Interviewer: How does a binder grip a site that mixes aromatic rings with charges, including a tryptophan set in an acidic loop? The target is a HEAT repeat domain-containing protein from Okeania sp. KiyG1, and the design is an 87-residue minibinder.

Target sequence: MCIRQTAVVELGICWQHDPETIAIIKKVAMSDRSFYVRQTALELFALLGKNDPCAVIMLKKLAESDDNFYVRRSAIQQLALGWHDEPEMFEFFCDRAYCDPFVREEEWEDNPRQTALEAIIEQYQGNTQIFQILSDRTENDLDEQVQKFALKILKGF

Starting binder: SPEEEYLGMKITQNIDAVQSAMRYMADKALDLRAEGINPTEEELFEAFHKVFKRVFKKIEGVDPDSELVEQQIKKFFEELKAYLAQQ

Folding the sequences together gives this model.
């Protein structure tokens, strides 16, 4: 595990201009058995692969379908930072805010639904749907921490 | 030592959980301070230790009851105390 992570990082540092480097990083992000290696690779891809024509498709798939909630959270964060202007990305973050399957086990865990709400609030200020989205999440999210976050933002309206 | 290096690798592989638990403990302590509640160092460590025992329990390949884990929890607690002293 540590060796594979180091190898991926070294590819990014030493070979970032080689097109095959991006292809390797994408494969690691999609298929490594370790969630930590997948997360490292997806974050490196977001840094180096901004012009890759499949970037949005790959990152959306990780955000929707990775079995590890830290990987899903990281994919949402990277989409928000680098691809928030892509077509229908607002609707994608709304879907993630409603539908991520996270179930809280510990108080300190970072819920990907809240990460999606943060992306919405930070990147789409002025969107008239935000009030309704936050109202829904305040009432209907099963995670009390998401409810409290959404309510706090609503009170600042 | 090889055992310390192994634990360090496992912490790095689970850094999101470790960092989230640290932020949670820091935020809780600062919230209590804002309410005028100042737990003793022993009370703060007891709460901190319970949280971090659960963090390490979820890390595969690490014995959460080992002396090395106990030493690591104490190191993290010193980091929390240093942070709180500067707030």
């Amino acid at each position: 595990m540590c060796i594979r992570q180091t190898a991926v990082v070294e590819l990014g540092i030493c070979w970032q201009h080689d097109p095959e480097t991006i292809a390797i990083i994408k494969k690691v992000a999609m298929s490594d058995r370790s969630f930590y290696v997948r997360q490292t690779a997806l974050e490196l891809f977001a840094l180096l692969g901004k012009n890759d024509p499949c970037a949005v498709i790959m990152l959306k798939k990780l955000a929707e379908s990775d079995d590890n909630f830290y990987v899903r959270r990281s994919a949402i964060q990277q989409l928000a930072l680098g691809w928030h202007d892509e077509p229908e990305m607002f609707e994608f973050f709304c879907d993630r805010a409603y539908c991520d399957p996270f179930v809280r086990e510990e108080e300190w865990e970072d819920n990907p639904r809240q990460t999606a709400l943060e992306a919405i609030i930070e990147q789409y200020q002025g969107n008239t749907q935000i009030f309704q989205i936050l109202s829904d999440r305040t009432e209907n999210d099963l995670d009390e921490q998401v409810q409290k976050f959404a309510l706090k933002i609503l009170k600042g309206f | 030592s090889p055992e310390e290096e192994y634990l360090g690798m496992k912490i790095t592989q689970n850094i999101d959980a470790v960092q989230s638990a640290m932020r949670y403990m820091a935020d809780k302590a600062l919230d209590l301070r804002a309410e005028g509640i100042n737990p003793t160092e022993e009370e703060l460590f007891e709460a901190f230790h319970k949280v971090f025992k659960r963090v390490f329990k979820k890390i595969e390949g690490v014995d959460p009851d080992s002396e090395l884990v106990e030493q690591q929890i104490k190191k993290f607690f010193e980091e929390l105390k240093a942070y709180l002293a500067q707030q």

Designer: The rings offer surface to bury, while the charged groups need partners or water. Every structure and outcome here is computed, with no experimental measurement behind it.

Interviewer: Binder Y24, in helix 1, lies against target E107 and W108 and hydrogen-bonds to E107. Would binding suffer with Y24R?

Designer: Yes, predicted binding suffers, and the mutant finds no reliable placement. Arginine could complement the acidic loop, but losing the ring probably costs more.

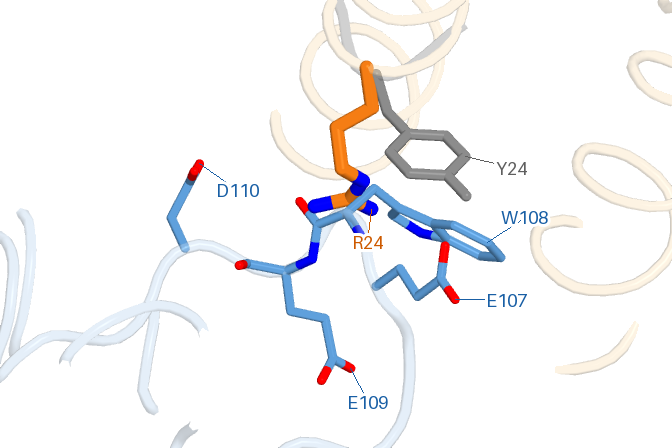
Y24R is overlaid on the earlier pose near target E107, W108 and D110, with the old side chain gray, the new one orange and target residues blue. Each close-up shows one of several predicted models, with close polar atoms joined by dashes; the text goes by what most predictions agree on, which may be fewer bonds.

Interviewer: Binder V51, in helix 2, touches target W108. Does V51W improve on the starting design?

Designer: No, modelled binding declines, with no dependable bound arrangement. A rigid double ring may be too bulky here.

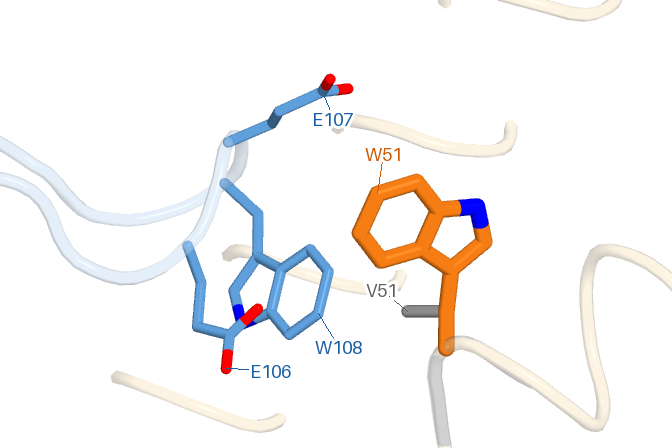
V51W is overlaid on the earlier pose beside target E106, E107 and W108.

Interviewer: Binder A17 grazes target Y70 and W108, and A21 touches that tryptophan. Binder R23 pairs with target D110 near target R73, while R54 pairs with target E106 and touches W108. Claim: A17V+A21I+R23D+R54K binds better. Agree or disagree?

Designer: Disagree; it is predicted to bind worse, and its placement is uncertain. Crowding or repulsion from target D110 could contribute, but no substitution is isolated.

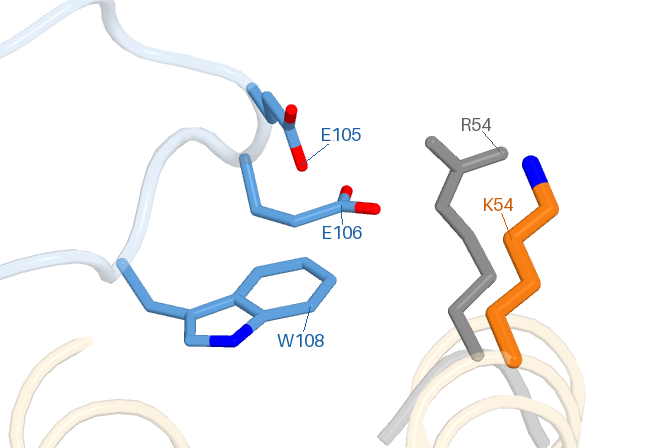
R54K is overlaid on the earlier pose near target E105, E106 and W108.

Interviewer: Binder D16 hydrogen-bonds to target Q39 and rests on Y70. Binder V51 and R54 touch target W108, while R54 and K58 pair with the loop's glutamates. Which direction does binding move with D16W+V51D+R54H+K58H?

Designer: Downward, in the prediction, and no convincing complex emerges. The mostly neutral histidines may forfeit salt bridges, and aspartate seems poorly suited to covering a ring among acids.

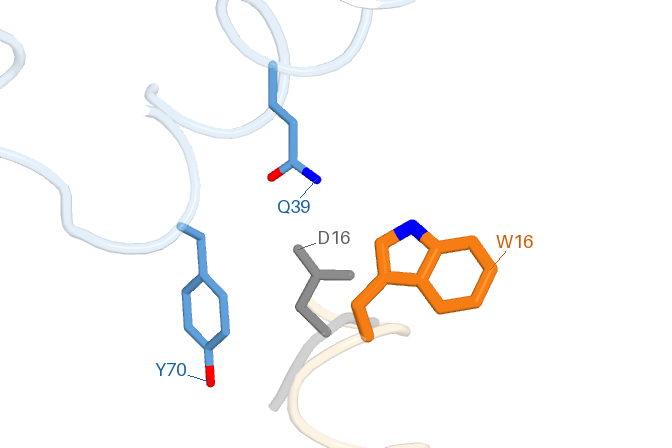
D16W is overlaid on the earlier pose beside target Q39 and Y70.

Interviewer: I only have budget for mutants that improve binding. Binder G8 has no lasting contact, T12 grazes target Y36, and A17 grazes target Y70 and W108. Binder S20 touches target W108 and hydrogen-bonds to D110. Does G8Q+T12E+A17S+S20H qualify?

Designer: It doesn't; expected binding goes down. The pose is too uncertain to read, though histidine might crowd the target loop.

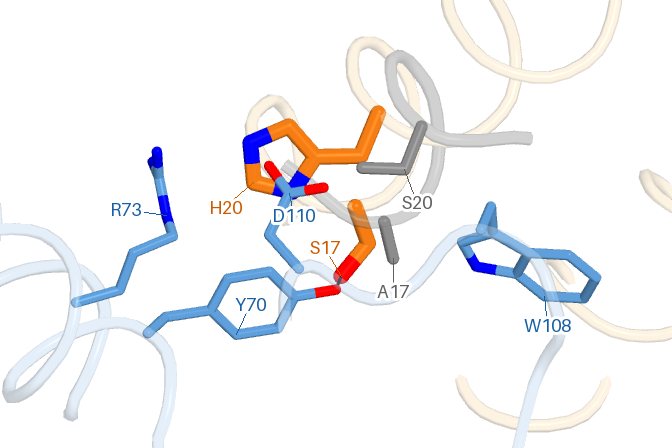
S20H and A17S are shown with target Y70, R73, W108 and D110.

Interviewer: Binder D16 meets target Q39 and Y70, A21 meets target W108, and K28 has no regular partner. Binder K58 forms salt bridges with target E105, E106 and E109. Would D16R+A21G+K28F+K58W hurt binding?

Designer: Yes, computed binding weakens, with no trustworthy pose. Removing the lysine's charge is one plausible cause among several. The starting design remains the best so far.

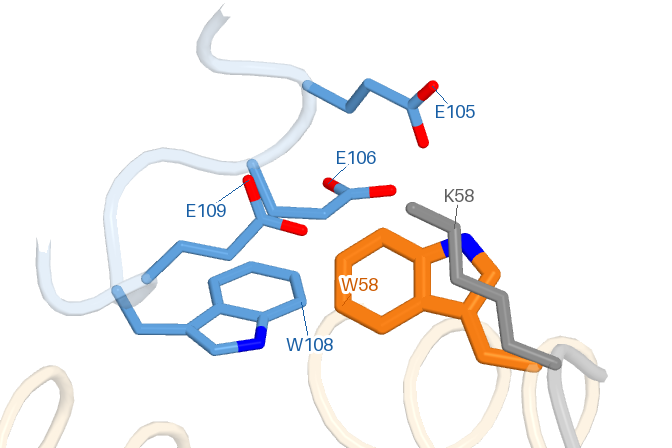
K58W is overlaid on the earlier pose near target E105, E106, W108 and E109.

Interviewer: Return to binder V51, against target W108. Does V51M improve binding?

Designer: Yes, predicted binding improves, and V51M is carried forward. Methionine still touches target W108, and binder R54 gains a salt bridge to target E107. Binder Y24 loses its hydrogen bond, and K58 its bridge to target E109. A flexible nonpolar chain may fill space that valine leaves and tryptophan cannot fit.

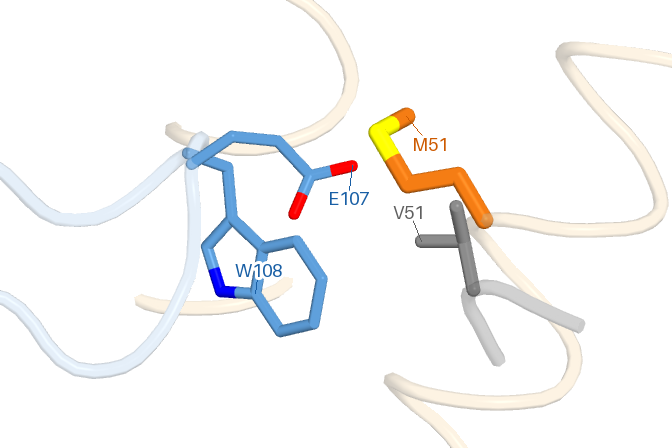
V51M is shown beside target E107 and W108.

Interviewer: Binder M9 has no persistent target contact. Claim: M9Q beats the best design so far. Agree or disagree?

Designer: Disagree; modelled binding is about equal. Glutamine only brushes target M1, probably too lightly to matter, so the binder keeps M9.

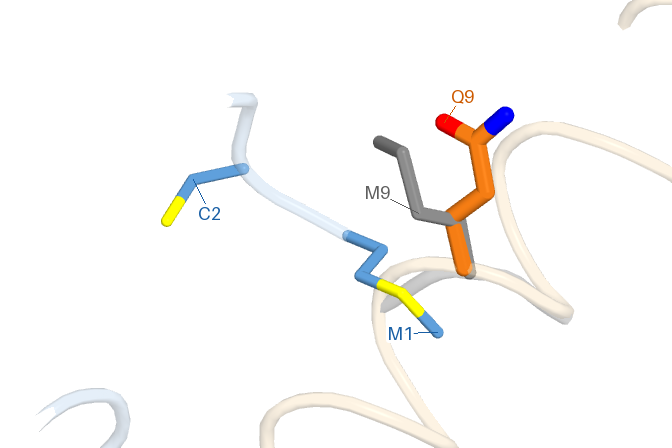
M9Q is shown with target M1 and C2.

Interviewer: Binder E3 and E41 lack steady partners, T12 now has a backbone hydrogen bond with target Y36, and M51 touches target W108. Which way does E3D+T12V+E41D+M51V move binding?

Designer: Sharply downward in the prediction, leaving no credible pose. Undoing the helpful methionine probably contributes, but may not explain the whole drop.

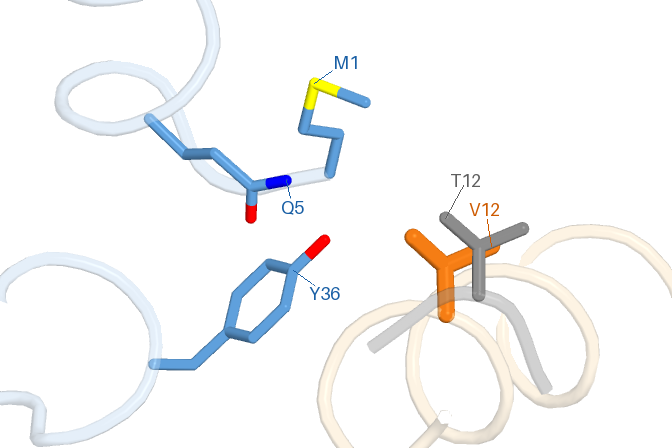
T12V is shown with target M1, Q5 and Y36.

Interviewer: Binder R54 pairs with target E106 and E107 and leans on W108. Does R54N earn a place in my budget?

Designer: It doesn't; predicted binding falls. Asparagine still touches target W108, and binder Y24 regains its hydrogen bond to target E107, but both salt bridges disappear. That suggests this position needs charge and reach as well as packing.

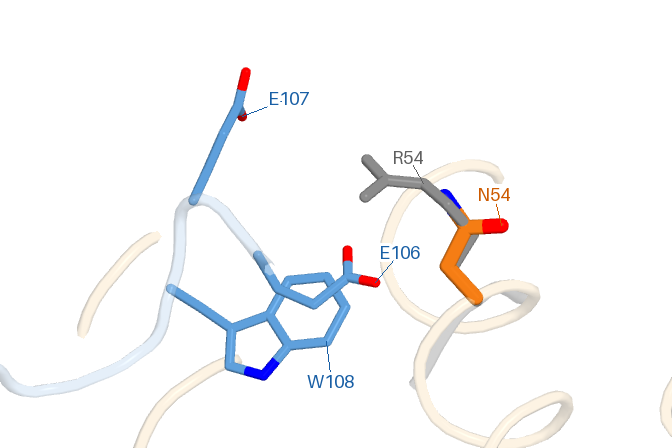
R54N is shown with target E106, E107 and W108.

Interviewer: Binder D16 meets target Q39 and Y70, and Y24 lies against target E107 and W108. Binder F52 has no stable target contact, while V55 touches target W108. Would binding suffer with D16N+Y24F+F52M+V55L?

Designer: No, it is actually predicted to improve, and all four are carried forward. These positions keep the same partners, and binder I15 gains contact with target Y36. Leucine may cover the tryptophan better, and the tyrosine's hydroxyl may be dispensable, but no single substitution can take credit.

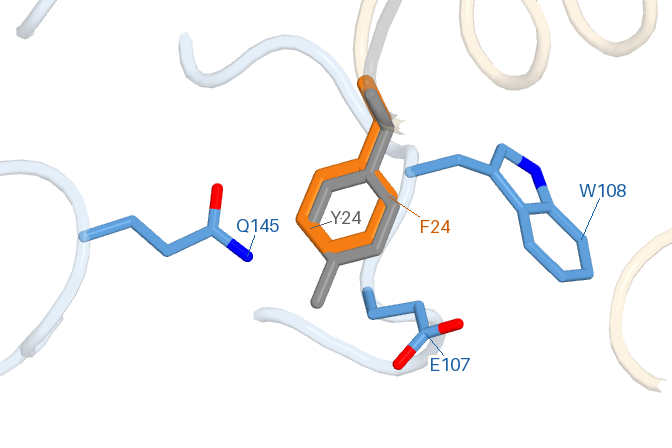
Y24F is shown with target E107, W108 and Q145.

Interviewer: Binder F24 rests against target E107 and W108. Does F24V improve on the best design so far?

Designer: No, computed binding declines. Valine keeps both partners, and binder K28 gains a salt bridge to target E107. However, binder T12 loses its hydrogen bond and I15 its packing with target Y36, and binder D31 loses a bridge to target K152. The larger ring may help seat the whole helix.

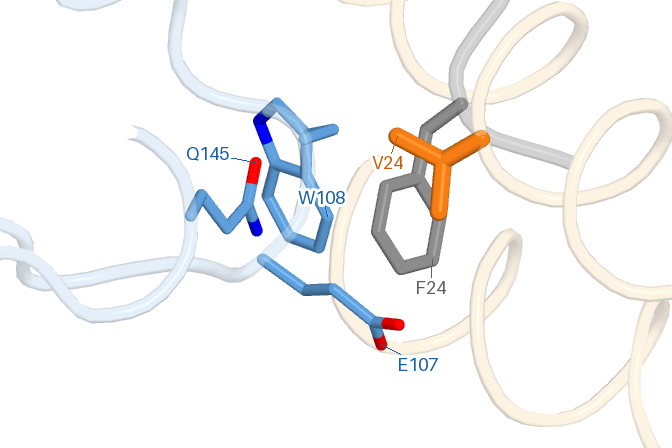
F24V is shown with target E107, W108 and Q145.

Interviewer: Binder N16 meets target Q39 and Y70. Binder F24, M51 and L55 all touch target W108, with F24 also on target E107. Claim: N16S+F24Y+M51V+L55V binds better. Agree or disagree?

Designer: Disagree; it is expected to bind worse. Those contacts persist, binder Y24 hydrogen-bonds to target E107, and K58 gains a bridge to target E105. Yet binder T12 loses its bond to target Y36, and D31 its bridge to target K152. Thinner packing from the two valines may outweigh the added polar contacts.

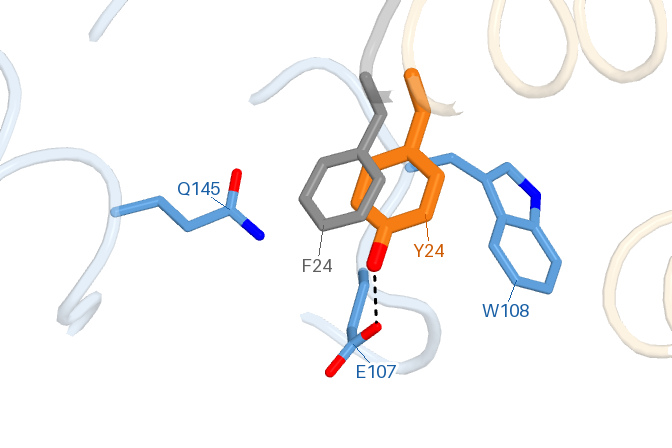
F24Y is shown with target E107, W108 and Q145.

Interviewer: Binder S20 touches target W108 and hydrogen-bonds to D110. Which direction does binding move with S20G?

Designer: Strongly upward in the prediction, so S20G is kept. Glycine only skims those two residues. Binder F24 trades target W108 for Q145, and binder M51 adds target E107, while binder I15 and A21 lose their packing on target Y36 and W108, respectively. Glycine usually destabilizes helices, but removing the side chain may let this one settle better against the loop.

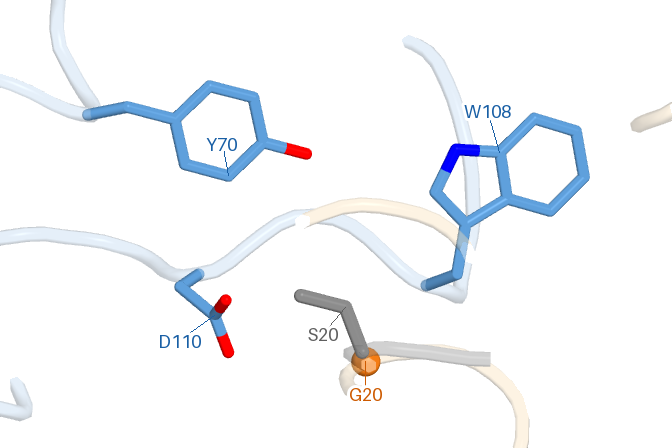
S20G is shown with target Y70, W108 and D110.

Interviewer: Binder T12 has its backbone bond with target Y36, and N16 meets target Q39 and Y70. Binder A21 grazes target W108, and D31 pairs with target K148 and K152. Does T12W+N16F+A21L+D31Q qualify for my budget?

Designer: It doesn't; predicted binding drops steeply, and the binder has no clear placement. Added bulk and lost polar pairings are both plausible causes.

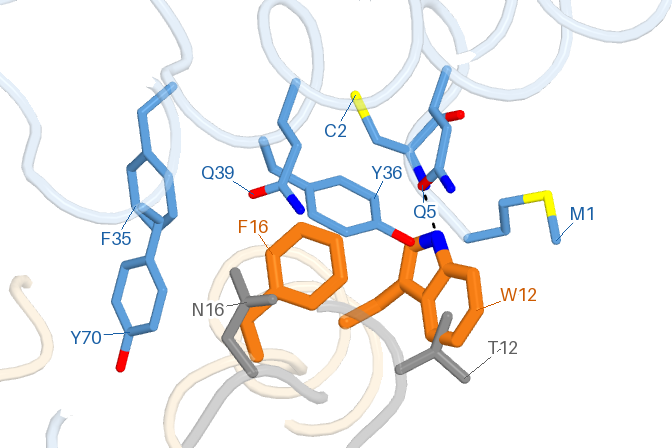
N16F and T12W are shown with target residues including F35, Y36, Q39 and Y70.

Interviewer: Which design is best overall?

Designer: The one carrying D16N+S20G+Y24F+V51M+F52M+V55L. It is predicted to bind far better than the start, with a confidently modelled interface.

Final binder: SPEEEYLGMKITQNINAVQGAMRFMADKALDLRAEGINPTEEELFEAFHKMMKRLFKKIEGVDPDSELVEQQIKKFFEELKAYLAQQ

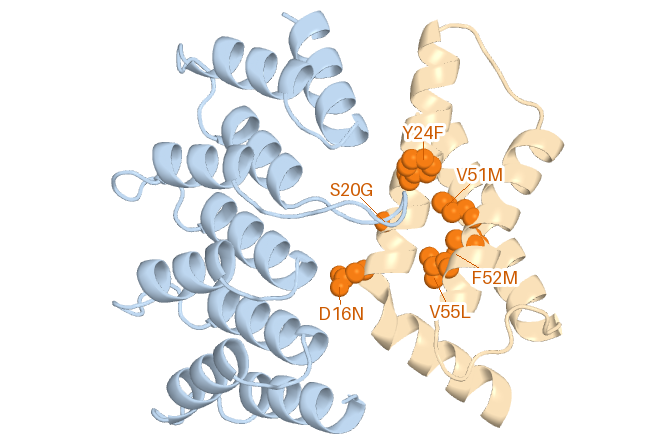
The final complex shows the target in pale blue and the binder in pale orange, with side chains that differ from the start as orange spheres.

Interviewer: What does this target want from a binder?

Designer: The predictions favor nonpolar cover for target W108, bordered by positive charge. On binder helix 2, that means flexible M51 and aliphatic L55 against the ring, R54 pairing with target E106 and E107, and K58 pairing with target E106.

On helix 1, they favor glycine at 20 and an aromatic ring at 24. Polar contacts complete the modelled interface: binder T12 with target Y36 through a backbone bond, N16 with target Q39, R23 with target D110, and D31 with target K148 and K152. The individual value of these four, like that of L55 and K58, is not isolated.

The predictions argue against tryptophan at binder position 51, arginine or valine at 24, and a short neutral side chain at 54. More tentatively, since those substitutions come in groups, they discourage bulk at 12, 16, 20 and 21.